Reshaping a nanobody against Vibrio NifW

A tyrosine sits among methionine and leucine side chains on a helix of NifW, the nitrogenase-stabilizing protein of Vibrio. That helix, a second helix and nearby loops formed the site for a nanobody. All structures and outcomes here were computed, and no affinity was measured.

The target sequence, possibly a single domain: MNDRQKQQISALSSAEDFCEYFGIEYSKILLQTKRIPLLRMYHYLLASMEKETEHSFTDYQKALRIAYRQIEKGNELAFNPSNCDGCSDCD

The starting nanobody: QVQLVESGGGLVQPRGSLRLSCAASGFLFRLSRISWYRQAPGKEREMVSTIQPVLDTTNYSDSVKGRFTISRDNAKNTVYLHMNSLKPEDTAVYYCNAESMGSNPWGQGTQVTVSS

In silico complex, binder last:
């Protein structure tokens, strides 16, 4: 991704912002109740992506779509502090 | 909370082909790196191939590169190992494994025997 896209993504904060930026159709009601689980799963998937490869907009979009679909199905990651690898500020 | 079942093993002639299946239950399949390992008698379990959860990036050990292909079917919650140009040294019990947050299960394995 180019520097402008990286800056735009770094400014996103809400689950709605992420879905709108990446063009993911979403339920407002679902996000009102599940925004934290969605973002937790999204960041888990991003951490699984190869760090040495420059990733495209489509790569980030795919990760978010996977996370949203799982939340839509009622699936959520269990909280576990030991899974916060490489995070200086474990959410 | 991913449960894995390997299948598709059997007896095959040298230079033959075989397809192994790793069928998964539970939603963590879509979030997990899936790996095939093998263990021959008297040897350590070794990695054969991996497939990553988001981008489906694949990796292979040098001993199987160019002969084996890993793939994922998300609709069926299944990962395949397509094995071609089989050699007697490929004889082993093959295991699939899922790595995910809070889980790292092993299946029972499936025997692959390449007759000499």
């Amino acid at each position: 991704m180019n520097d402008r896209q990286k800056q735009q993504i770094s400014a996103l904060s809400s689950a709605e912002d992420f879905c709108e930026y990446f063009g993911i159709e979403y339920s407002k009601i679902l996000l009102q109740t599940k925004r934290i689980p969605l973002l937790r799963m999204y960041h888990y998937l991003l951490a699984s992506m190869e760090k040495e490869t420059e990733h495209s907009f489509t790569d980030y979009q795919k990760a978010l779509r996977i996370a949203y679909r799982q939340i839509e199905k009622g699936n959520e990651l269990a909280f576990n502090p030991s899974n916060c690898d490489g995070c200086s500020d474990c959410d | 909370q991913v449960q894995l079942v390997e299948s598709g093993g059997g007896l095959v002639q040298p230079r033959g082909s075989l397809r192994l299946s790793c069928a998964a239950s539970g939603f963590l399949f879509r979030l997990s790196r899936i790996s095939w390992y093998r263990q021959a008698p008297g040897k350590e379990r070794e990695m054969v191939s991996t497939i990553q959860p988001v981008l489906d990036t694949t990796n292979y050990s040098d001993s199987v590169k160019g002969r084996f292909t890993i793939s994922r079917d998300n609709a069926k919650n299944t990962v395949y190992l397509h094995m071609n140009s089989l050699k007697p040294e490929d004889t082993a019990v093959y295991y699939c494994n899922a790595e995910s947050m809070g889980s790292n299960p092993w299946g029972q394995g499936t025997q692959v025997t390449v007759s000499s």

Numbering runs sequentially along each chain. Every swap was made in the binder's running best, and the residues named as contact partners belong to the target. Initially, the binder's CDR1 loop met target M41, L45, I66, N75 and E76, its CDR2 met L45, M49, D59, K62 and A63, and its CDR3 met Y44.

The first step was L31K/P53I/D56F/E99G. Binder L31 lay against target M41 and L45, P53 and D56 grazed S48 and K62, and E99 had no steady partner. The prediction was a large setback, with no reliable placement of the binder. Lysine's charge plausibly clashed with the nonpolar patch, though any of the swaps could have contributed.

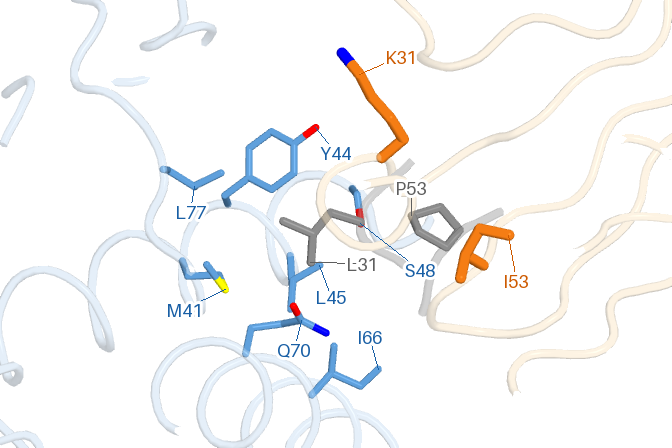
L31K and P53I are overlaid on the earlier pose near target M41, L45 and S48, with old side chains gray, new ones orange and target residues blue. These views use one predicted model apiece and draw its polar contacts as dashes; some don't hold up in repeat predictions, and the text doesn't count them.

Next came F27Y/R30K/S100D. Binder F27 rested on target N75 and E76, R30 touched I66 near the like-charged K62, and S100 brushed Y44. These swaps were predicted to make a much looser binder, which could not be docked with confidence. Two were chemically conservative, while S100D added a charge, but their effects were not separated.

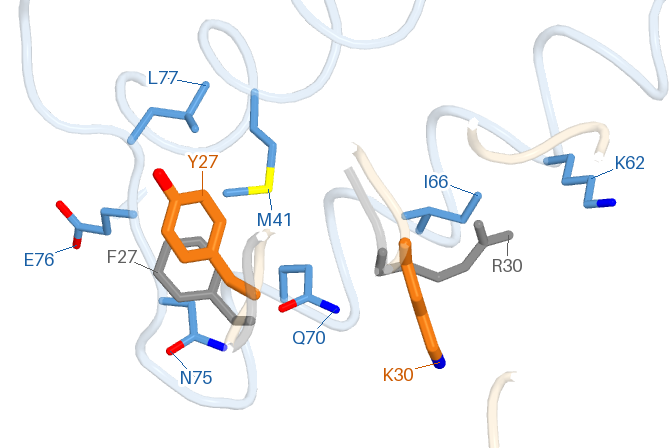
F27Y and R30K are overlaid on the earlier pose near target K62, I66, N75 and E76.

P53S/L55I/D56G/T57N reworked CDR2, where L55 leaned on target M49 and D59, and the others grazed S48, K62 and E50. The variant was dropped, being predicted to bind far worse. Its position was uncertain. Losing a proline and gaining a glycine may have left the loop too flexible.

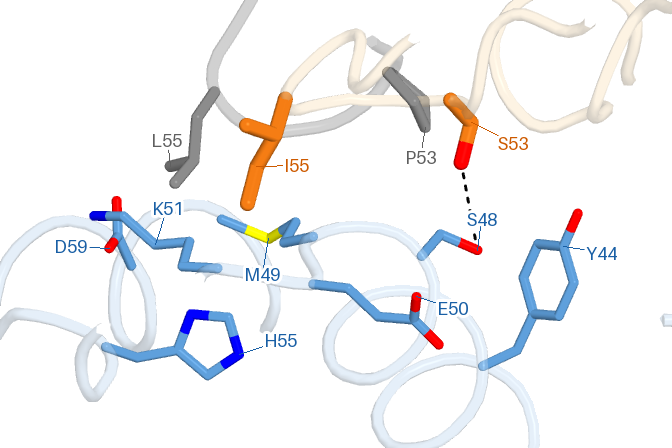
L55I and P53S are shown with target S48, M49 and D59.

L31I/D56N/M101P changed all three loops. Binder L31 touched target M41 and L45, D56 skimmed K62, and M101 lay on Y44. The variant was predicted to bind better and became the running best. I31 added Y44 and Q70 to the old contacts, P101 met Y44 and L77, and N56 had no steady partner, while the unchanged T57 settled against E50. Compact, rigid side chains may have fitted better around the tyrosine, although no single swap could be credited.

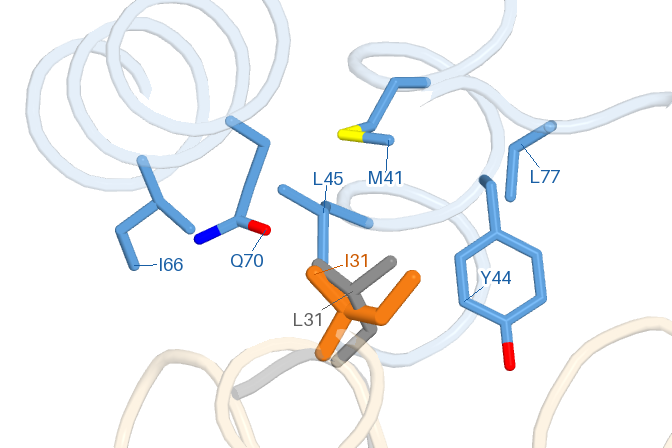
L31I is shown with target M41, Y44, L45 and Q70.

L28I altered a CDR1 residue without a steady target contact. Predicted binding improved, and the swap was carried forward. I28 reached target Q70 and N75, while binder F27 let go of N75 and I31 of Q70. Isoleucine branches closer to the backbone than leucine, which may have positioned it better against these polar side chains.

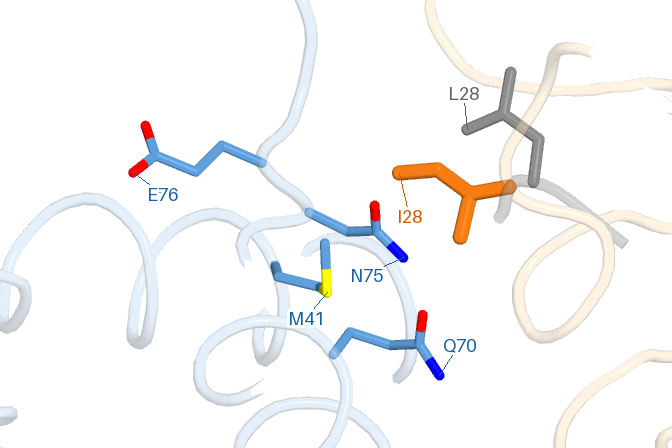
L28I is shown with target Q70 and N75.

I28F/I31L/V54L/L55T followed. Binder I28 touched target Q70 and N75, I31 covered M41, Y44 and L45, and L55 met D59. V54 nestled among L45, M49 and A63, with a backbone hydrogen bond to K62. The complex was expected to form much less readily, and no dependable pose emerged. Three swaps stayed hydrophobic, so shape may have mattered as well as greasiness.

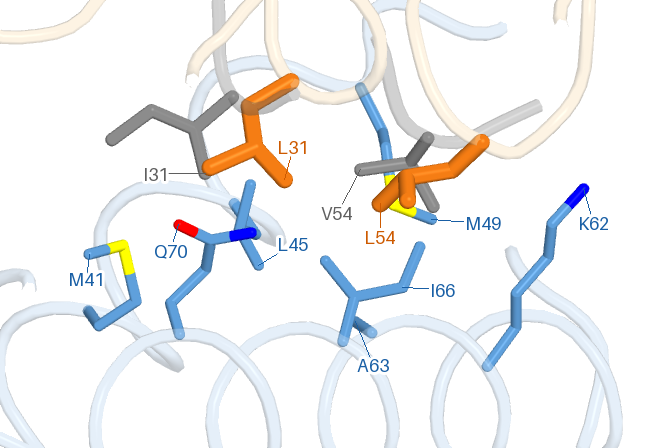
V54L and I31L are shown with target M41, L45, M49 and A63.

R33H replaced a CDR1 arginine that had no steady partner on the target. It was likely a large setback, and the binder's placement became doubtful. The contacts did not explain this. Arginine's length or charge might have supported the neighboring loops.

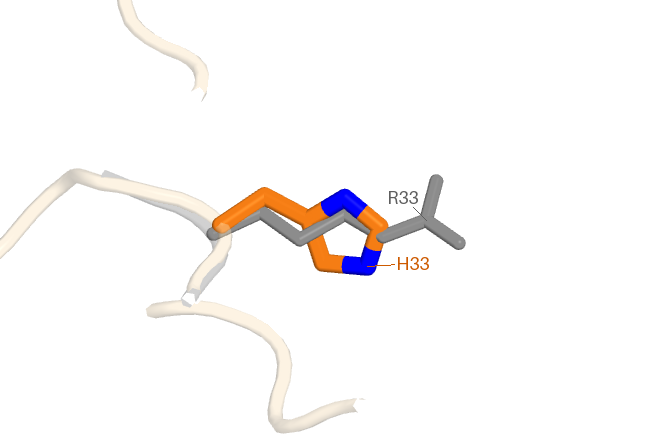
R33H is overlaid on the earlier pose, with no target residue close enough to draw.

In P53D/V54W/L55V/P101L, binder P53 had grazed target S48 and I66, V54 had sat among L45, M49 and A63, L55 had met D59, and P101 had touched Y44 and L77. The swaps were predicted to loosen binding greatly, leaving no trustworthy pose. Tryptophan may have overfilled valine's space, and both proline replacements could have relaxed their loops.

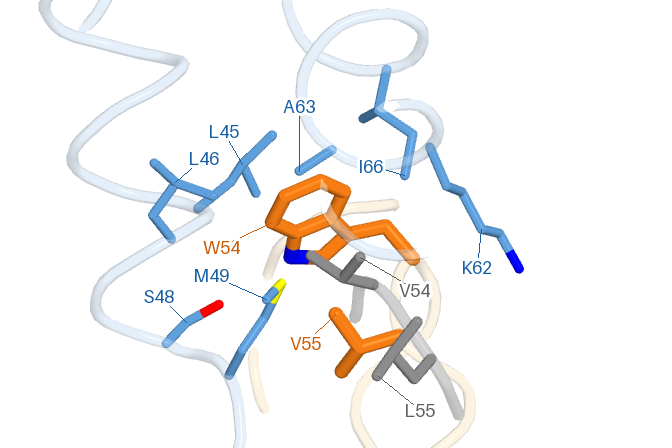
V54W and L55V are overlaid on the earlier pose near target L45, M49 and A63.

T57K changed the CDR2 residue resting on target E50. The prediction showed neither gain nor loss, so threonine stayed. Lysine also lay against E50, but no salt bridge appeared. Opposite charges may offer little where water competes for them.

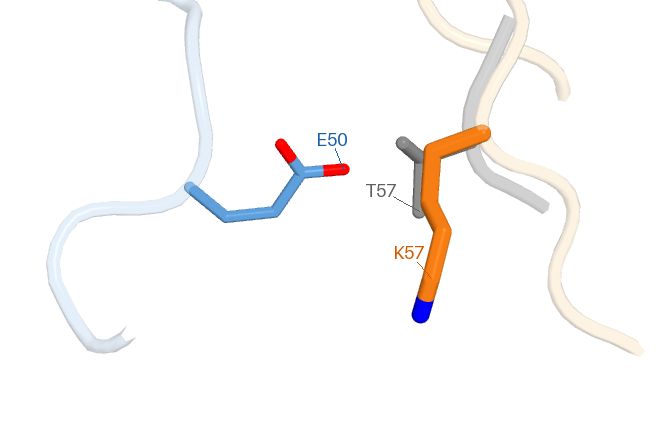
T57K is shown with target E50.

I28P/I31M/S100I replaced the binder residues touching target Q70 and N75, covering M41, Y44 and L45, and brushing Y44, respectively. The variant was expected to bind far worse. P28 kept only N75, M31 traded Y44 for Q70 and L77, and I100 reached L77. Elsewhere, binder L55 regained M49 and R30 lost Q70. The new contacts perhaps failed to replace the fit of the two isoleucines.

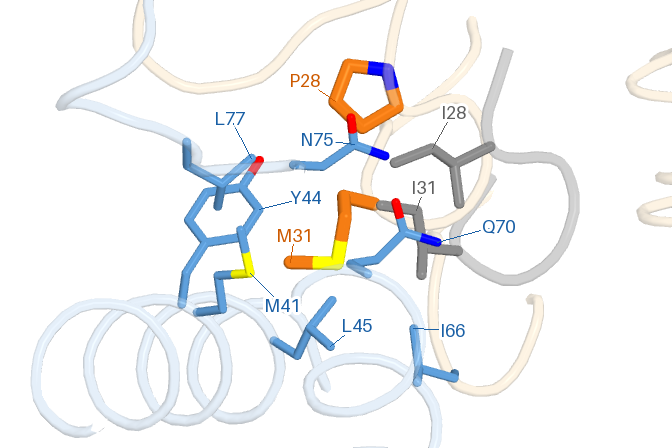
I31M and I28P are shown with target M41, Y44, L45, Q70 and N75.

S100D alone changed the CDR3 serine at the edge of target Y44. Predicted binding worsened sharply. Aspartate still only brushed Y44, and binder L55 picked up M49, so the contacts gave no explanation. The charge may have been unwelcome beside a nonpolar surface, and this swap could have accounted for the second step's loss.

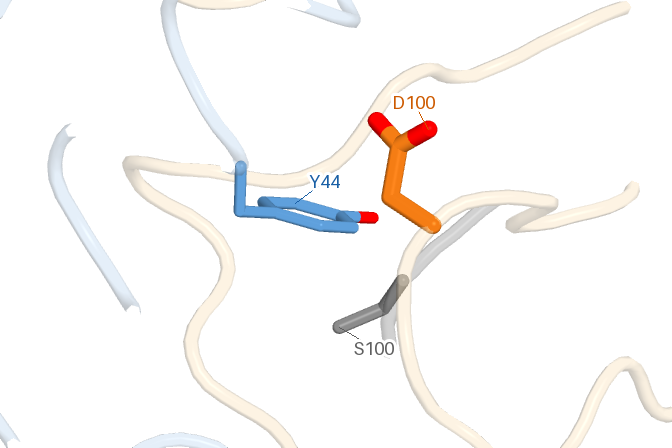
S100D is shown with target Y44.

S32A/I34M/Q52A/T57K came next. Binder S32 and I34 in CDR1 had no steady partners, while Q52 skimmed target S48 and E50 and T57 rested on E50. The complex was expected to form more readily, and all four swaps entered the running best. Of the new residues, only K57 held a steady contact, again with E50. However, binder I31 gained a backbone hydrogen bond to Y44, and R33 bonded to the backbone of S48. Since T57K alone had been neutral, the other swaps may have helped the loops settle against the helix.

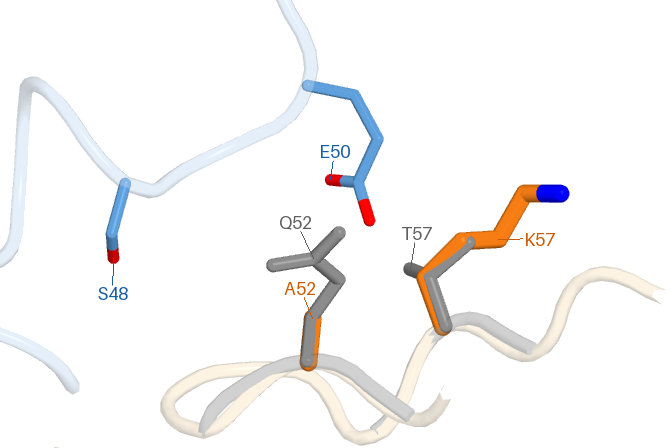
T57K and Q52A are shown with target S48 and E50.

In A52G/L55G/K57S/S100L, binder A52 had lacked a steady partner, L55 had met target D59, K57 had met E50, and S100 had brushed Y44. The set was likely a setback. G55 and S57 merely grazed target K62 and E52, and L100 still brushed Y44. Binder P53 gained L45, but V54 lost a contact with I66. Two glycines plausibly cost CDR2 both surface and stiffness.

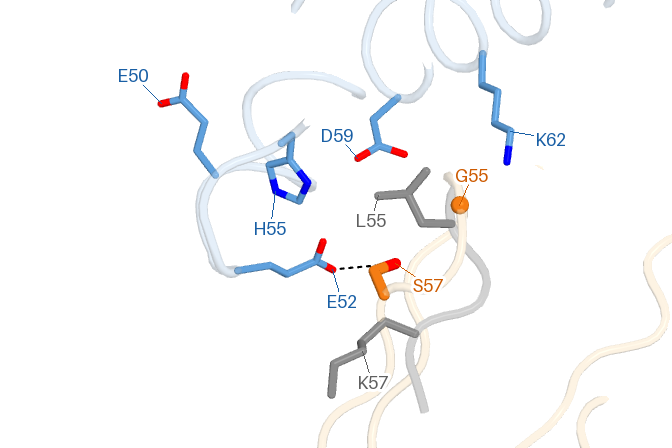
L55G and K57S are shown with target E50, E52, D59 and K62.

R33I/A52M/L55V/P101L replaced the binder's arginine bonded to target S48, the uncontacted A52, the leucine on D59 and the proline on Y44 and L77. It was predicted to make a far looser binder, with no credible docking. Isoleucine cannot supply arginine's side-chain hydrogen bond, though that was only one possible cause.

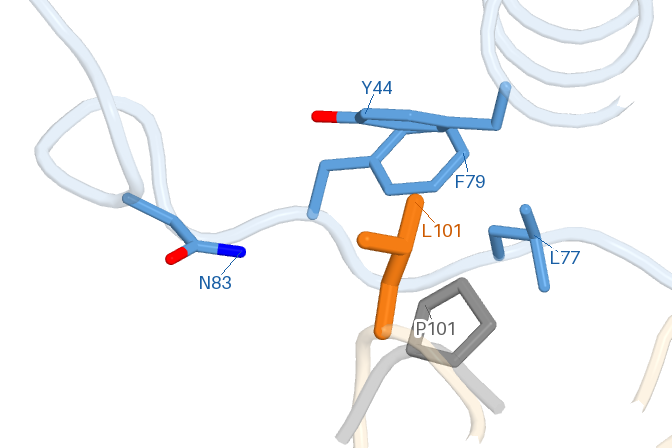
P101L is shown with target Y44, L77, F79 and N83.

I31Q/L55V/E99Y changed binder I31, on target M41, Y44 and L45, along with L55, on D59, and E99, which skimmed Y44. The variant was dropped, with much weaker predicted binding and an unresolved pose. Glutamine's amide may have suited the nonpolar patch poorly, but it was not tested alone.

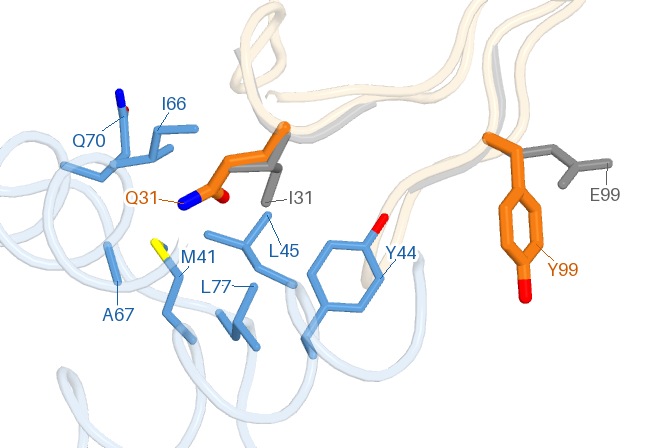
I31Q and E99Y are overlaid on the earlier pose near target M41, Y44 and L45.

In I28K/V54Q/S100H, binder I28 had touched target Q70 and N75, V54 had filled the space among L45, M49, A63 and I66, and S100 had grazed Y44. The variant was predicted to bind far worse and could not be placed reliably. Burying a polar glutamine where valine had been was one plausible cost.

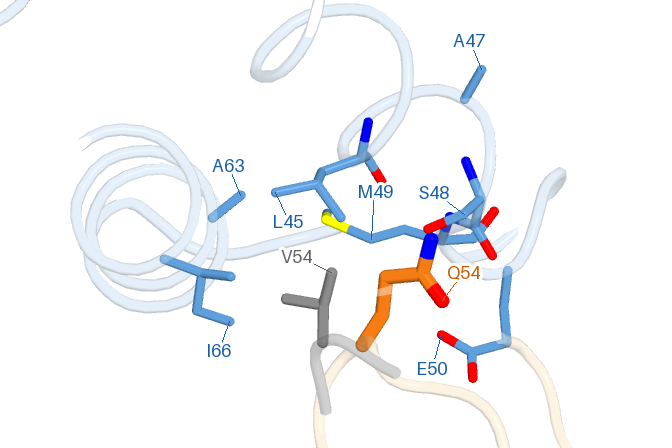
V54Q is overlaid on the earlier pose near target L45, M49, A63 and I66.

K57T restored threonine at the binder position lying against target E50. Predicted binding held steady, and lysine was retained. T57 had no lasting contact, which suggested again that touching E50 contributed little.

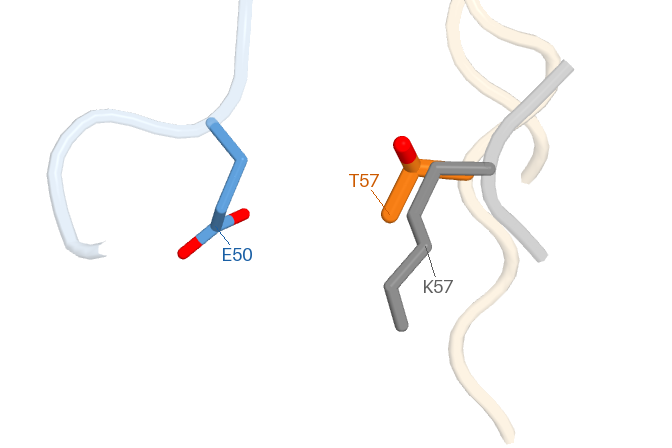
K57T is shown with target E50.

R33S shortened the binder side chain bonded to the backbone of target S48. The complex was expected to form less readily, so arginine stayed. Serine made no steady contact. The lost bond may have mattered, but histidine had fared badly before that bond appeared, so arginine probably had a wider role.

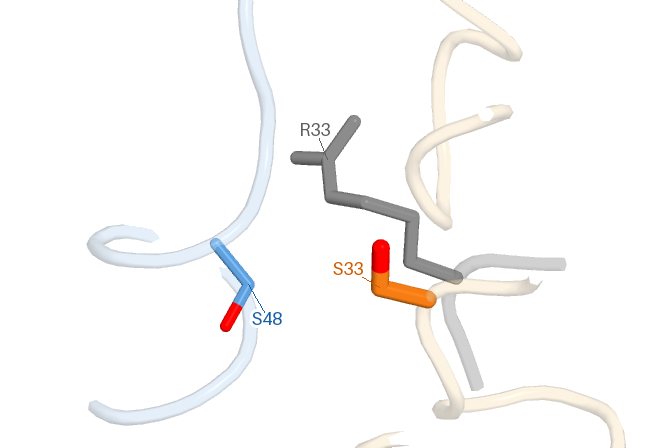
R33S is shown with target S48.

The best design overall carried L28I/L31I/S32A/I34M/Q52A/D56N/T57K/M101P. It had a confidently modelled interface and was predicted to bind far better than the start.

Its sequence: QVQLVESGGGLVQPRGSLRLSCAASGFIFRIARMSWYRQAPGKEREMVSTIAPVLNKTNYSDSVKGRFTISRDNAKNTVYLHMNSLKPEDTAVYYCNAESPGSNPWGQGTQVTVSS

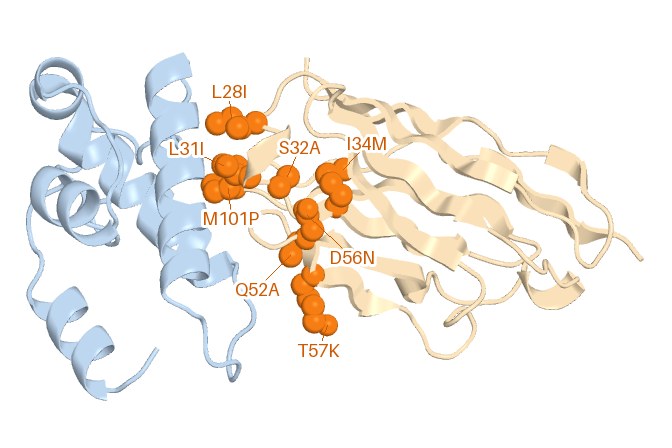
The final complex shows the target in pale blue and the binder in pale orange, with side chains that differ from the start as orange spheres.

For this target, the predictions favored compact hydrophobic side chains: binder I31 on target M41, Y44 and L45, V54 among L45, M49, A63 and I66, and P101 against Y44 and L77. At the margins they favored I28 on Q70 and N75, and arginine at 33 reaching the backbone of S48, both supported by single swaps. Binder R30 on I66 and Q70 and L55 on D59 completed the surface, while position 57 accepted lysine or threonine.

They disfavored aspartate at binder position 100 and histidine or serine at 33. On the weaker evidence of combined swaps, they also argued against polar or longer side chains at 31 and 54, replacing P53 or L55, and adding glycines to CDR2.